Researcher: The target is a eukaryotic protein containing a prephenate/arogenate dehydrogenase domain.

Target sequence: MKIGIVGFGNFAQFLAKAFIRQGHTLCATSRSDYSLHCSELGIHFFRDVTALFDADNDVVLISTSILSLSEVLRSLPLDRLKRPVLFVDVLSVKEYPRQALLEVLPEESDILCTHPMFGPQGAKDGWRGHNFMYEKVRIRNEGTCSNFLQIFASEGCTMLEMSCEEHDKLAAKTQFITHTVGRTLGELEITSTPIDTKSFQTLLQTKETMMRNSFDLFYGLFIHNRFARQELENLENALRKVKETLIQKANEEKEKTQC

Starting minibinder: QEELTEEEKEDLAMLDELEDLVDYLVEEHNELIEALDENEGKDDELNEELEEALEEAAEVLEEAFAARREQKAEMAARRA

Here is the predicted structure of the unmutated complex.
Amino acid sequence: MKIGIVGFGNFAQFLAKAFIRQGHTLCATSRSDYSLHCSELGIHFFRDVTALFDADNDVVLISTSILSLSEVLRSLPLDRLKRPVLFVDVLSVKEYPRQALLEVLPEESDILCTHPMFGPQGAKDGWRGHNFMYEKVRIRNEGTCSNFLQIFASEGCTMLEMSCEEHDKLAAKTQFITHTVGRTLGELEITSTPIDTKSFQTLLQTKETMMRNSFDLFYGLFIHNRFARQELENLENALRKVKETLIQKANEEKEKTQC
Amino acid sequence: QEELTEEEKEDLAMLDELEDLVDYLVEEHNELIEALDENEGKDDELNEELEEALEEAAEVLEEAFAARREQKAEMAARRA
């Protein structure tokens, strides 16, 4: 297939290697200049998004940050499309891009919302066994959609069809909590010691992995997932309860000693 | 199903080292790009420092890309 990529940061570059290996033809555009990376990968990099839309792609892949999505969508020269194309996003929140794409894109365009739930670090040995979530938001060309999904299925991904709403509910309780805990451990400034247990080493790894992600990503996971704020409050309340339980037990022990 | 020659084993090991170096340099370059984007319109001195670092990182990355391409070309020429 011919795939045009809008946004060419680390994650898009990671996906592009597999797309090229499978024989797809790629072009890319991004706000930042990734022409050096694209030249090395054999990808035609367009400094102007207009050229990407003129290139007559089968798929337009939106791989921008969560916080830049609205601005990027407003900049798309949609009137240059000569025929319906499949628009795909790969953002880590799902309701937000689902709604944004439906509001902006022409009625005749197809929409597939996805979340490849793996990255360069976690999937350096291949994609096999990693989760790939998707919702067929609006699909008239089943062939193009199936061919795109097959990119991930053929690499051995676990293909998970679910609504964007269901994804965001689960993600707020899982991925967002993981990011929050990692950032909290960063605030605690935890570091290796001579007495580390295996359990503590796991916390250090979680801190390091989450802190490699930008704060903007973390903020996007919070502000553009309507379930995230409640889960943040739930986590805070759970920690407070654990603390209160310890303090109450200590007070009970003190009362026993005084009797 | 053919066994690799000692030369082919050395070529693969060199290519593996170059791929690791390229991966590292690509990550460094991307981090500088992201830092520049985040600082846009904020601190002019830091912005200038980041632009200089990015230019230097791009030169080093281009050299690593060239080295990898040369290694692959040499390996292909030996197979021909």
């Amino acid at each position: 297939m011919k795939i045009g990529i809008v946004g060419f940061g680390n994650f898009a570059q990671f996906l592009a290697k597999a797309f090229i290996r499978q024989g797809h033809t790629l072009c890319a555009t991004s706000r930042s200049d990734y022409s050096l990376h694209c030249s090395e990968l054999g990808i035609h990099f367009f400094r102007d998004v207009t050229a990407l839309f003129d290139a007559d792609n089968d798929v337009v892949l939106i791989s921008t940050s969560i916080l830049s999505l609205s601005e990027v969508l407003r900049s798309l020269p949609l009137d240059r499309l000569k025929r319906p194309v499949l628009f795909v996003d790969v953002l880590s929140v799902k309701e937000y891009p689902r709604q944004a794409l439906l509001e902006v894109l022409p009625e005749e365009s197809d929409i597939l919302c996805t979340h490849p739930m793996f990255g360069p670090q976690g999937a350096k040995d291949g994609w096999r066994g990693h989760n790939f979530m998707y919702e067929k938001v609006r699909i008239r060309n089943e062939g193009t959609c199936s061919n795109f999904l097959q990119i991930f299925a053929s690499e051995g991904c676990t293909m998970l069809e679910m609504s964007c709403e269901e994804h965001d509910k689960l993600a707020a309780k899982t991925q967002f909590i993981t990011h929050t805990v990692g950032r909290t451990l960063g605030e605690l400034e935890i570091t290796s010691t001579p007495i580390d247990t295996k359990s503590f080493q796991t916390l250090l790894q979680t801190k390091e992995t989450m802190m490699r992600n930008s704060f903007d990503l973390f903020y996007g996971l919070f502000i553009h997932n309507r379930f995230a704020r409640q889960e943040l409050e739930n986590l805070e309340n759970a920690l407070r309860k654990v603390k209160e339980t310890l303090i109450q037990k200590a007070n009970e022990e003190k009362e026993k000693t005084q009797c | 199903q053919e066994e690799l020659t000692e030369e082919e084993k050395e070529d693969l090991a060199m290519l593996d080292e170059l791929e690791d170096l390229v991966d590292y340099l690509v990550e460094e370059h991307n981090e500088l790009i992201e830092a520049l984007d985040e600082n846009e319109g904020k601190d002019d001195e830091l912005n200038e420092e980041l632009e200089e670092a990015l230019e230097e990182a791009a030169e080093v990355l281009e050299e690593a890309f060239a080295a990898r391409r040369e290694q692959k070309a040499e390996m292909a020429a030996r197979r021909a």

How does the binder sit?

Modeller: All structures and binding changes here are computed predictions, not laboratory measurements. The binder's first helix runs past the target's N10, Q13, K17, H37 and the loop from R31 to Y34. Its second helix covers the target's L36 and forms salt bridges to the target's E40.

Researcher: What does N30T do? The binder's N30, in the first helix, hydrogen-bonds to the target's N10, Q13 and H37.

Modeller: Predicted affinity is essentially unchanged, so the baseline stays. Threonine keeps the bond to Q13 and nestles against the target's G9, N10 and Y34, perhaps making up in packing what it loses in hydrogen bonds.

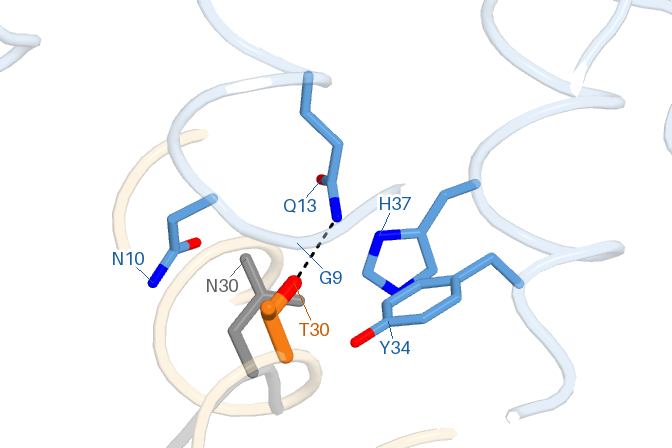
N30T beside the target's G9, N10, Q13, Y34 and H37, with the old side chain gray, the new one orange and the target blue. In every panel, a dashed line is a polar contact in that particular model; the description keeps to bonds found in a majority of the models.

Researcher: And V26S, a turn earlier, where valine rests against the target's H37?

Modeller: A large predicted gain, and the new baseline. Serine hydrogen-bonds to H37, suggesting that this histidine prefers a small polar partner here to a purely greasy one.

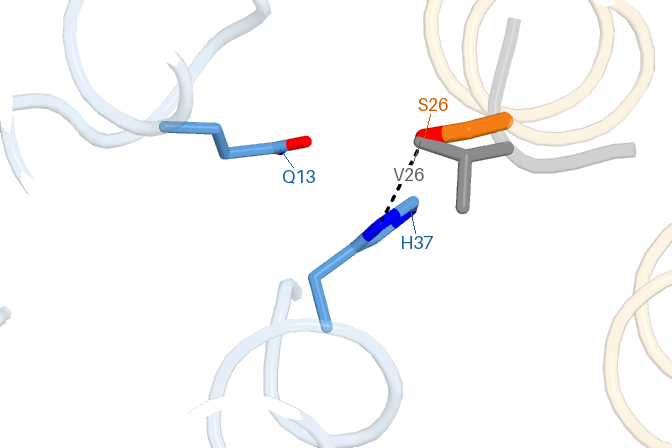
V26S with the target's Q13 and H37.

Researcher: What about E27D+F65I? The binder's E27 grazes the target's N10, Q121 and R212, while F65, in the second helix, lies on the target's L36 and E40.

Modeller: It ranks far lower. D27 only brushes N10, I65 loses L36, and the binder's R69 loses its salt bridge to E40. Both replacements may lack reach, though their effects can't be separated.

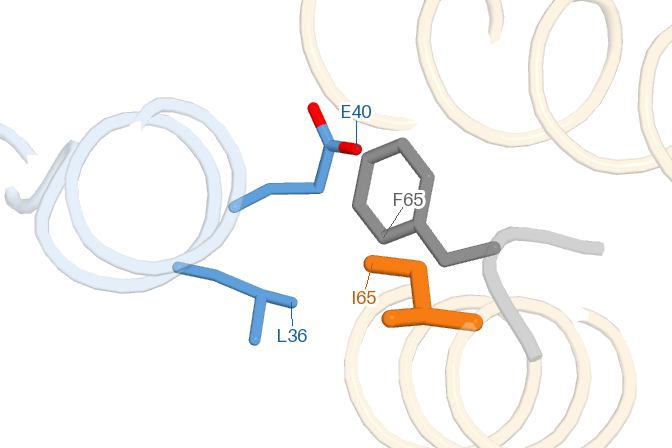
F65I with the target's L36 and E40.

Researcher: S26D+I33A changes the serine bonded to the target's H37 and the isoleucine against its Y34. How does it fare?

Modeller: It is predicted to bind much more weakly, with no reliable placement on the target. Aspartate may put charge where a neutral hydroxyl fits, and alanine offers Y34 little surface.

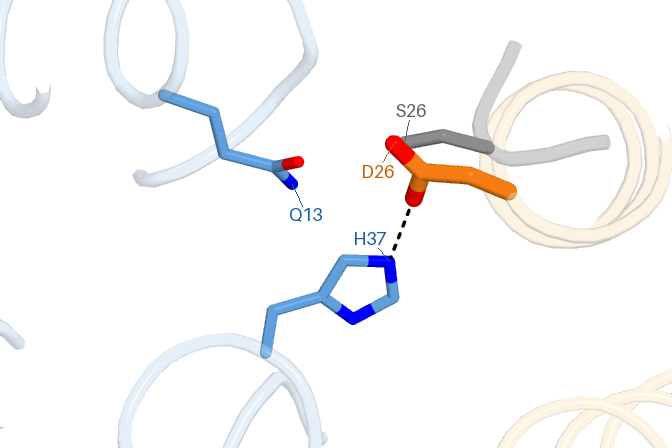
S26D with the target's Q13 and H37.

Researcher: And E27K+E34Q+E62Q+F65K? The binder's E27 skims the target's N10, Q121 and R212, and E34 skims its Y34. E62 and F65 both touch the target's L36, with F65 also on E40.

Modeller: Predicted affinity decreases sharply, and the binding position becomes uncertain. Losing the ring over L36 could matter, as could the large shift toward positive charge.

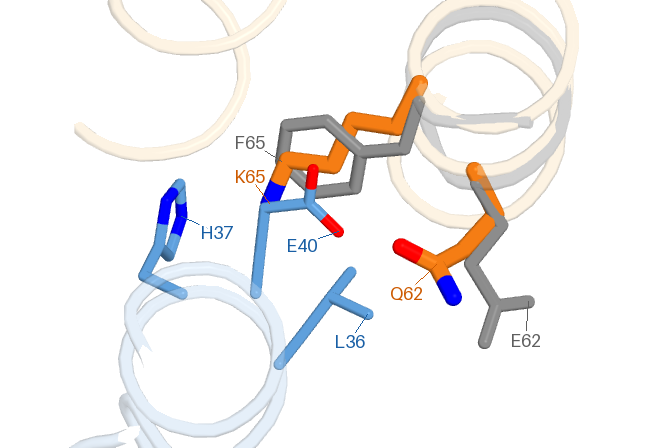
F65K and E62Q laid onto the earlier design's pose, with the target's L36, H37 and E40.

Researcher: What about F65W alone, at that ring over the target's L36 and E40?

Modeller: It ranks about level and isn't kept. Tryptophan retains both contacts and reaches the target's H37, and the binder's N30 and E34 gain contacts with the target's Y34. However, the binder's L61 leaves L36, so the changes may cancel.

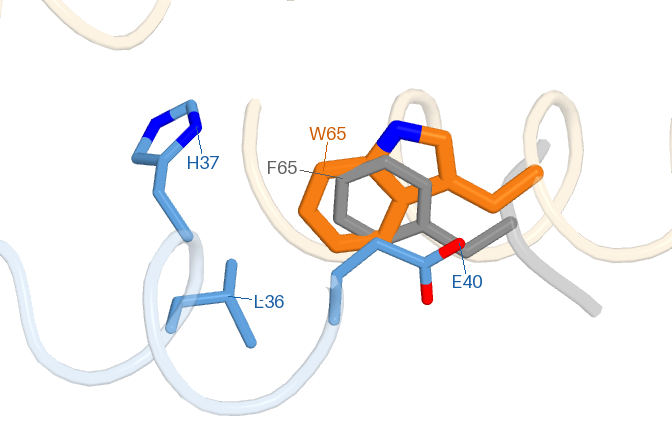
F65W with the target's L36, H37 and E40.

Researcher: Take L61A+F65L. Both original residues cover the target's L36, and F65 also meets its E40.

Modeller: The predicted loss is large, with no dependable pose. Shrinking both side chains probably leaves too little hydrophobic surface to bury L36.

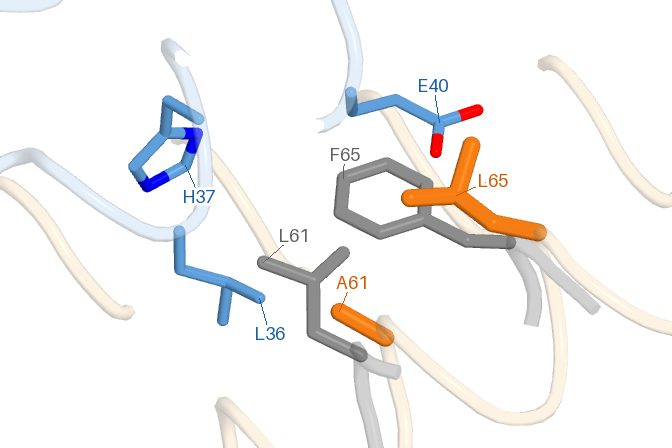
L61A and F65L laid onto the earlier design's pose, with the target's L36, H37 and E40.

Researcher: How about D16R+H29Y+F65W+E70A? The binder's D16 and E70 have no stable partners, H29 packs and hydrogen-bonds with the target's H37, and F65 sits on its L36 and E40.

Modeller: This is predicted to boost binding and becomes the baseline. R16 forms a salt bridge with the target's D125, Y29 and W65 both cover L36 and H37, and A70 stays clear. The binder's N30 loses its bond to H37 but touches the target's Y34. Since F65W alone is neutral, the salt bridge or tyrosine may be responsible, but neither is isolated.

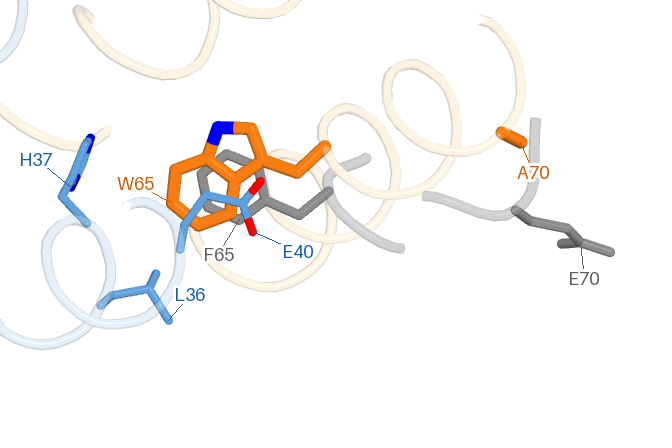
F65W and E70A, with the target's L36, H37 and E40.

Researcher: And N30Y+D37N? The binder's N30 now bonds to the target's N10 and Q13 and touches Y34, while D37 bonds to the target's S32.

Modeller: It ranks far below the baseline and has no convincing placement. Tyrosine may crowd the site, although the lost charge at 37 could contribute.

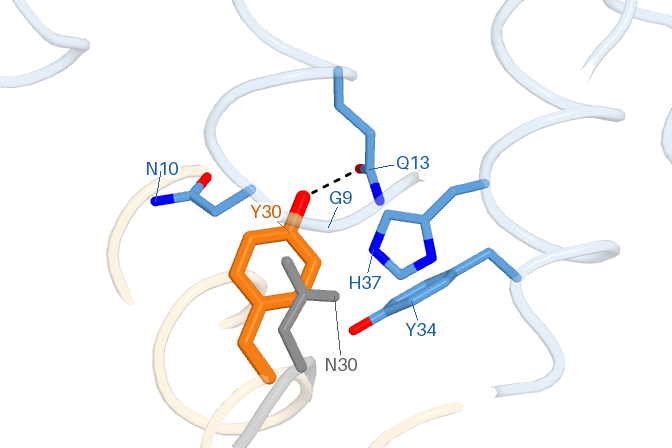
N30Y with the target's G9, N10, Q13, Y34 and H37.

Researcher: What does N30Y do by itself, replacing those same contacts?

Modeller: Again, predicted affinity decreases steeply and the pose is unreliable, so this substitution is enough. With threonine tolerated earlier, the likely problem is bulk between the target's N10, Q13 and Y34.

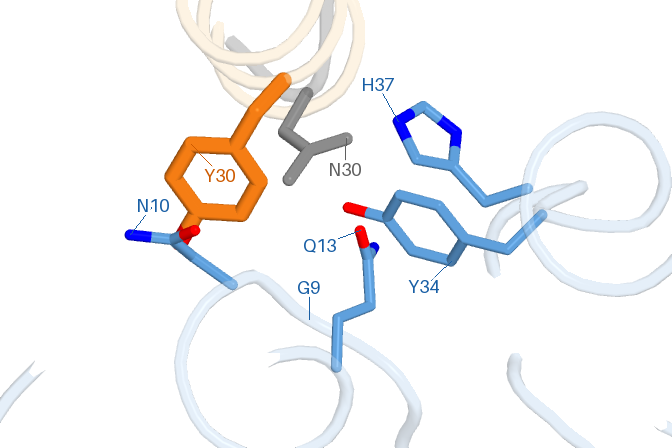
N30Y alone, with the target's G9, N10, Q13, Y34 and H37.

Researcher: Consider N30F+D37S+W65R+R68H. Besides N30 and D37, bonded as before, it changes W65, on the target's L36, H37 and E40, and R68, which pairs with that E40 but sits near the target's positive K17.

Modeller: A large predicted loss, without a trustworthy pose. Another ring at 30 fits the crowding idea, but removing the tryptophan and arginine could also hurt.

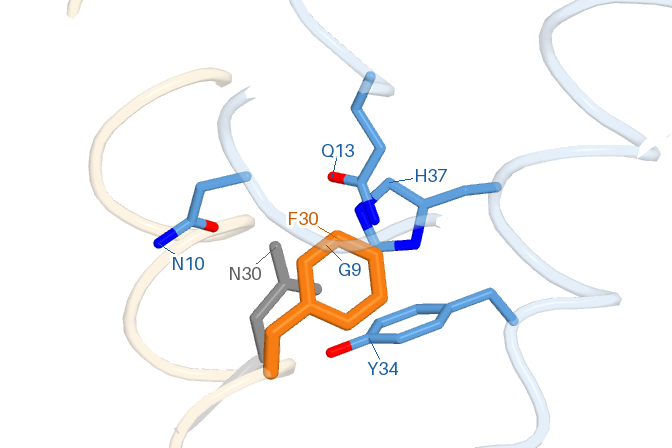
N30F laid onto the earlier design's pose, with the target's G9, N10, Q13, Y34 and H37.

Researcher: What about R16E+E48A+W65F+E74A? The binder's R16 pairs with the target's D125, W65 covers its L36, H37 and E40, and E48 and E74 make no lasting contact.

Modeller: This is predicted to diminish binding. E16 and both alanines find no partner, F65 misses H37, and the binder's D20 loses a salt bridge to the target's K124. Reversing the charge near D125 plausibly loosens that end.

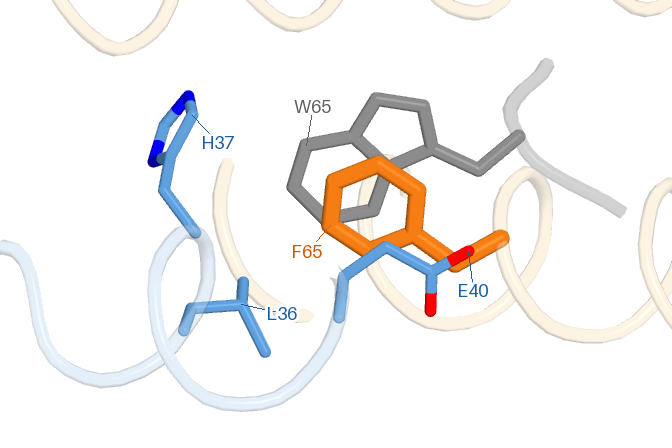
W65F with the target's L36, H37 and E40.

Researcher: And Q1S+E28Q+Y29H+I33V? The binder's Q1 and E28 engage nothing consistently, Y29 lies on the target's L36 and H37, and I33 on its S32, D33 and Y34.

Modeller: It ranks lower. H29 keeps both partners, V33 loses D33, and the binder's D37 loses its bond to S32. S1 and Q28 remain unengaged. These contacts don't single out a cause.

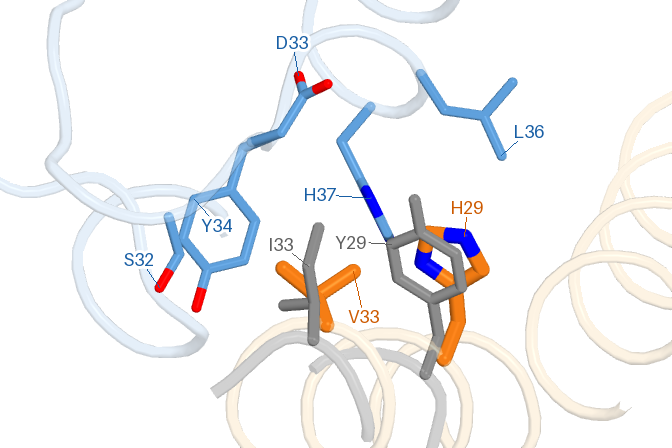
I33V and Y29H with the target's S32, D33, Y34, L36 and H37.

Researcher: How does S26K+N30D+E62M+R69K fare? The binder's S26 bonds to the target's H37 and N30 to its N10 and Q13, while E62 touches L36 and R69 pairs with the target's E40.

Modeller: Much weaker binding is predicted, and its position is unresolved. Lysine may be too long at 26, and aspartate lacks asparagine's hydrogen-bond donor, but no substitution is isolated.

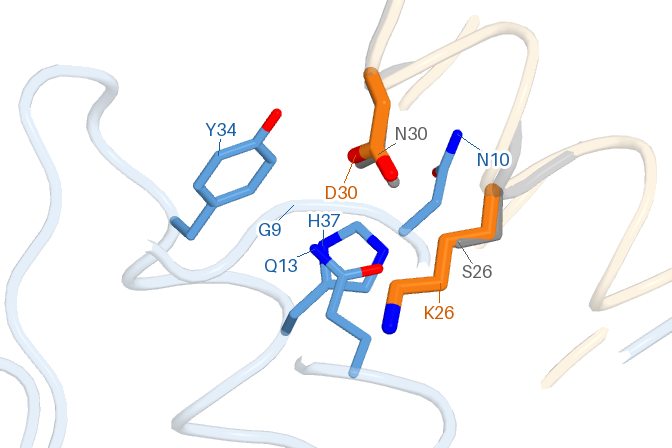
N30D and S26K laid onto the earlier design's pose, with the target's G9, N10, Q13, Y34 and H37.

Researcher: What about I33V+D37Y? The binder's I33 lies along the target's S32, D33 and Y34, and D37 bonds to S32.

Modeller: It is predicted to bind more tightly, making it the baseline. V33 keeps S32 and Y34, Y37 lies against the target's R31 and S32, and the binder's N30 regains its bond to H37. Aromatic rings pair well with arginine, and I33V also appears in a lower-ranked variant, so the tyrosine is a plausible but unproven cause.

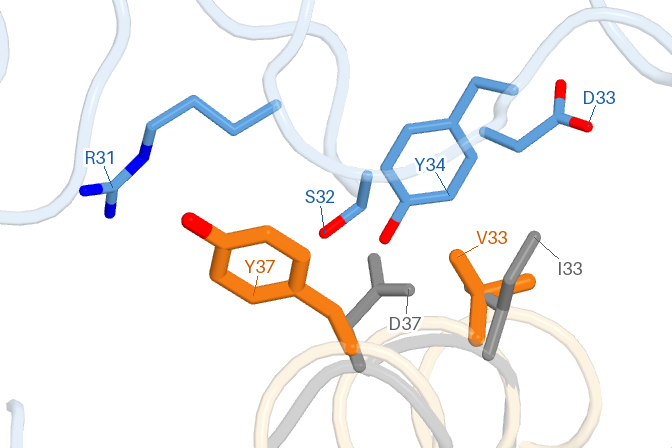
I33V and D37Y with the target's R31, S32, D33 and Y34.

Researcher: And R16K+W65F, changing the salt bridge to the target's D125 and the ring over its L36, H37 and E40?

Modeller: Predicted affinity decreases. K16 holds no stable contact, F65 keeps only E40, and the binder's Y37 slips off S32. Positive charge alone may not replace arginine's reach, though the smaller ring could share the cost.

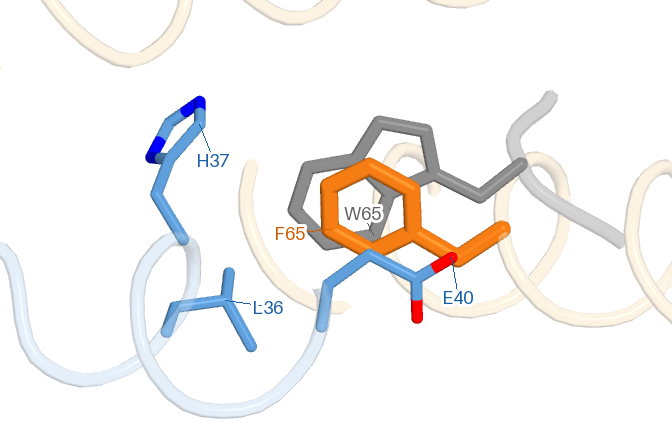
W65F against the target's L36, H37 and E40.

Researcher: Which design comes out best overall?

Modeller: The one carrying D16R+V26S+H29Y+I33V+D37Y+F65W+E70A. It ranks far higher than the start, with a confidently predicted interface.

Final sequence: QEELTEEEKEDLAMLRELEDLVDYLSEEYNELVEALYENEGKDDELNEELEEALEEAAEVLEEAWAARRAQKAEMAARRA

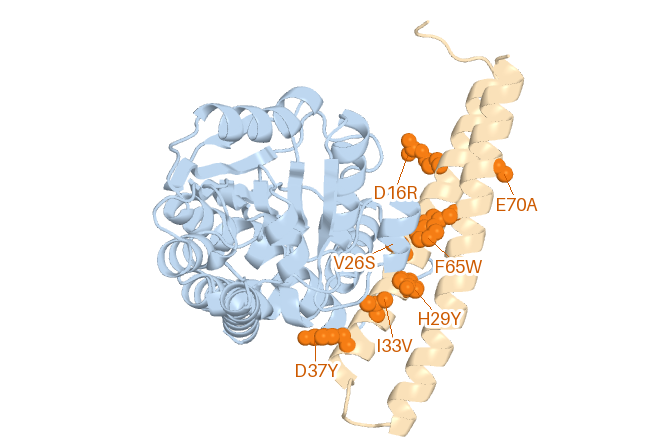
The final complex, with the target pale blue, the binder pale orange and side chains that differ from the start as orange spheres.

Researcher: So what does this target want from a binder?

Modeller: The predictions favor small, neutral, polar side chains at the centre. The clearest case is serine at binder position 26, bonded to the target's H37. Position 30 suits asparagine or threonine beside the target's N10 and Q13.

Around these, they favor broad packing, with the binder's Y29 and an aromatic at 65 over the target's L36 and H37, and its V33 and Y37 along the target's R31 to Y34 loop. Complementary charges complete the interface: the binder's R16 meets the target's D125, D20 and D23 meet K124, E27 meets R212, and R68 and R69 meet the target's E40. The support for most of these comes from combined substitutions or modelled contacts alone.

The firmest thing to avoid is a bulky ring at 30. Charge at 26 or 30, a non-aromatic residue at 65 and replacing R16 also accompany predicted losses, though always alongside other changes.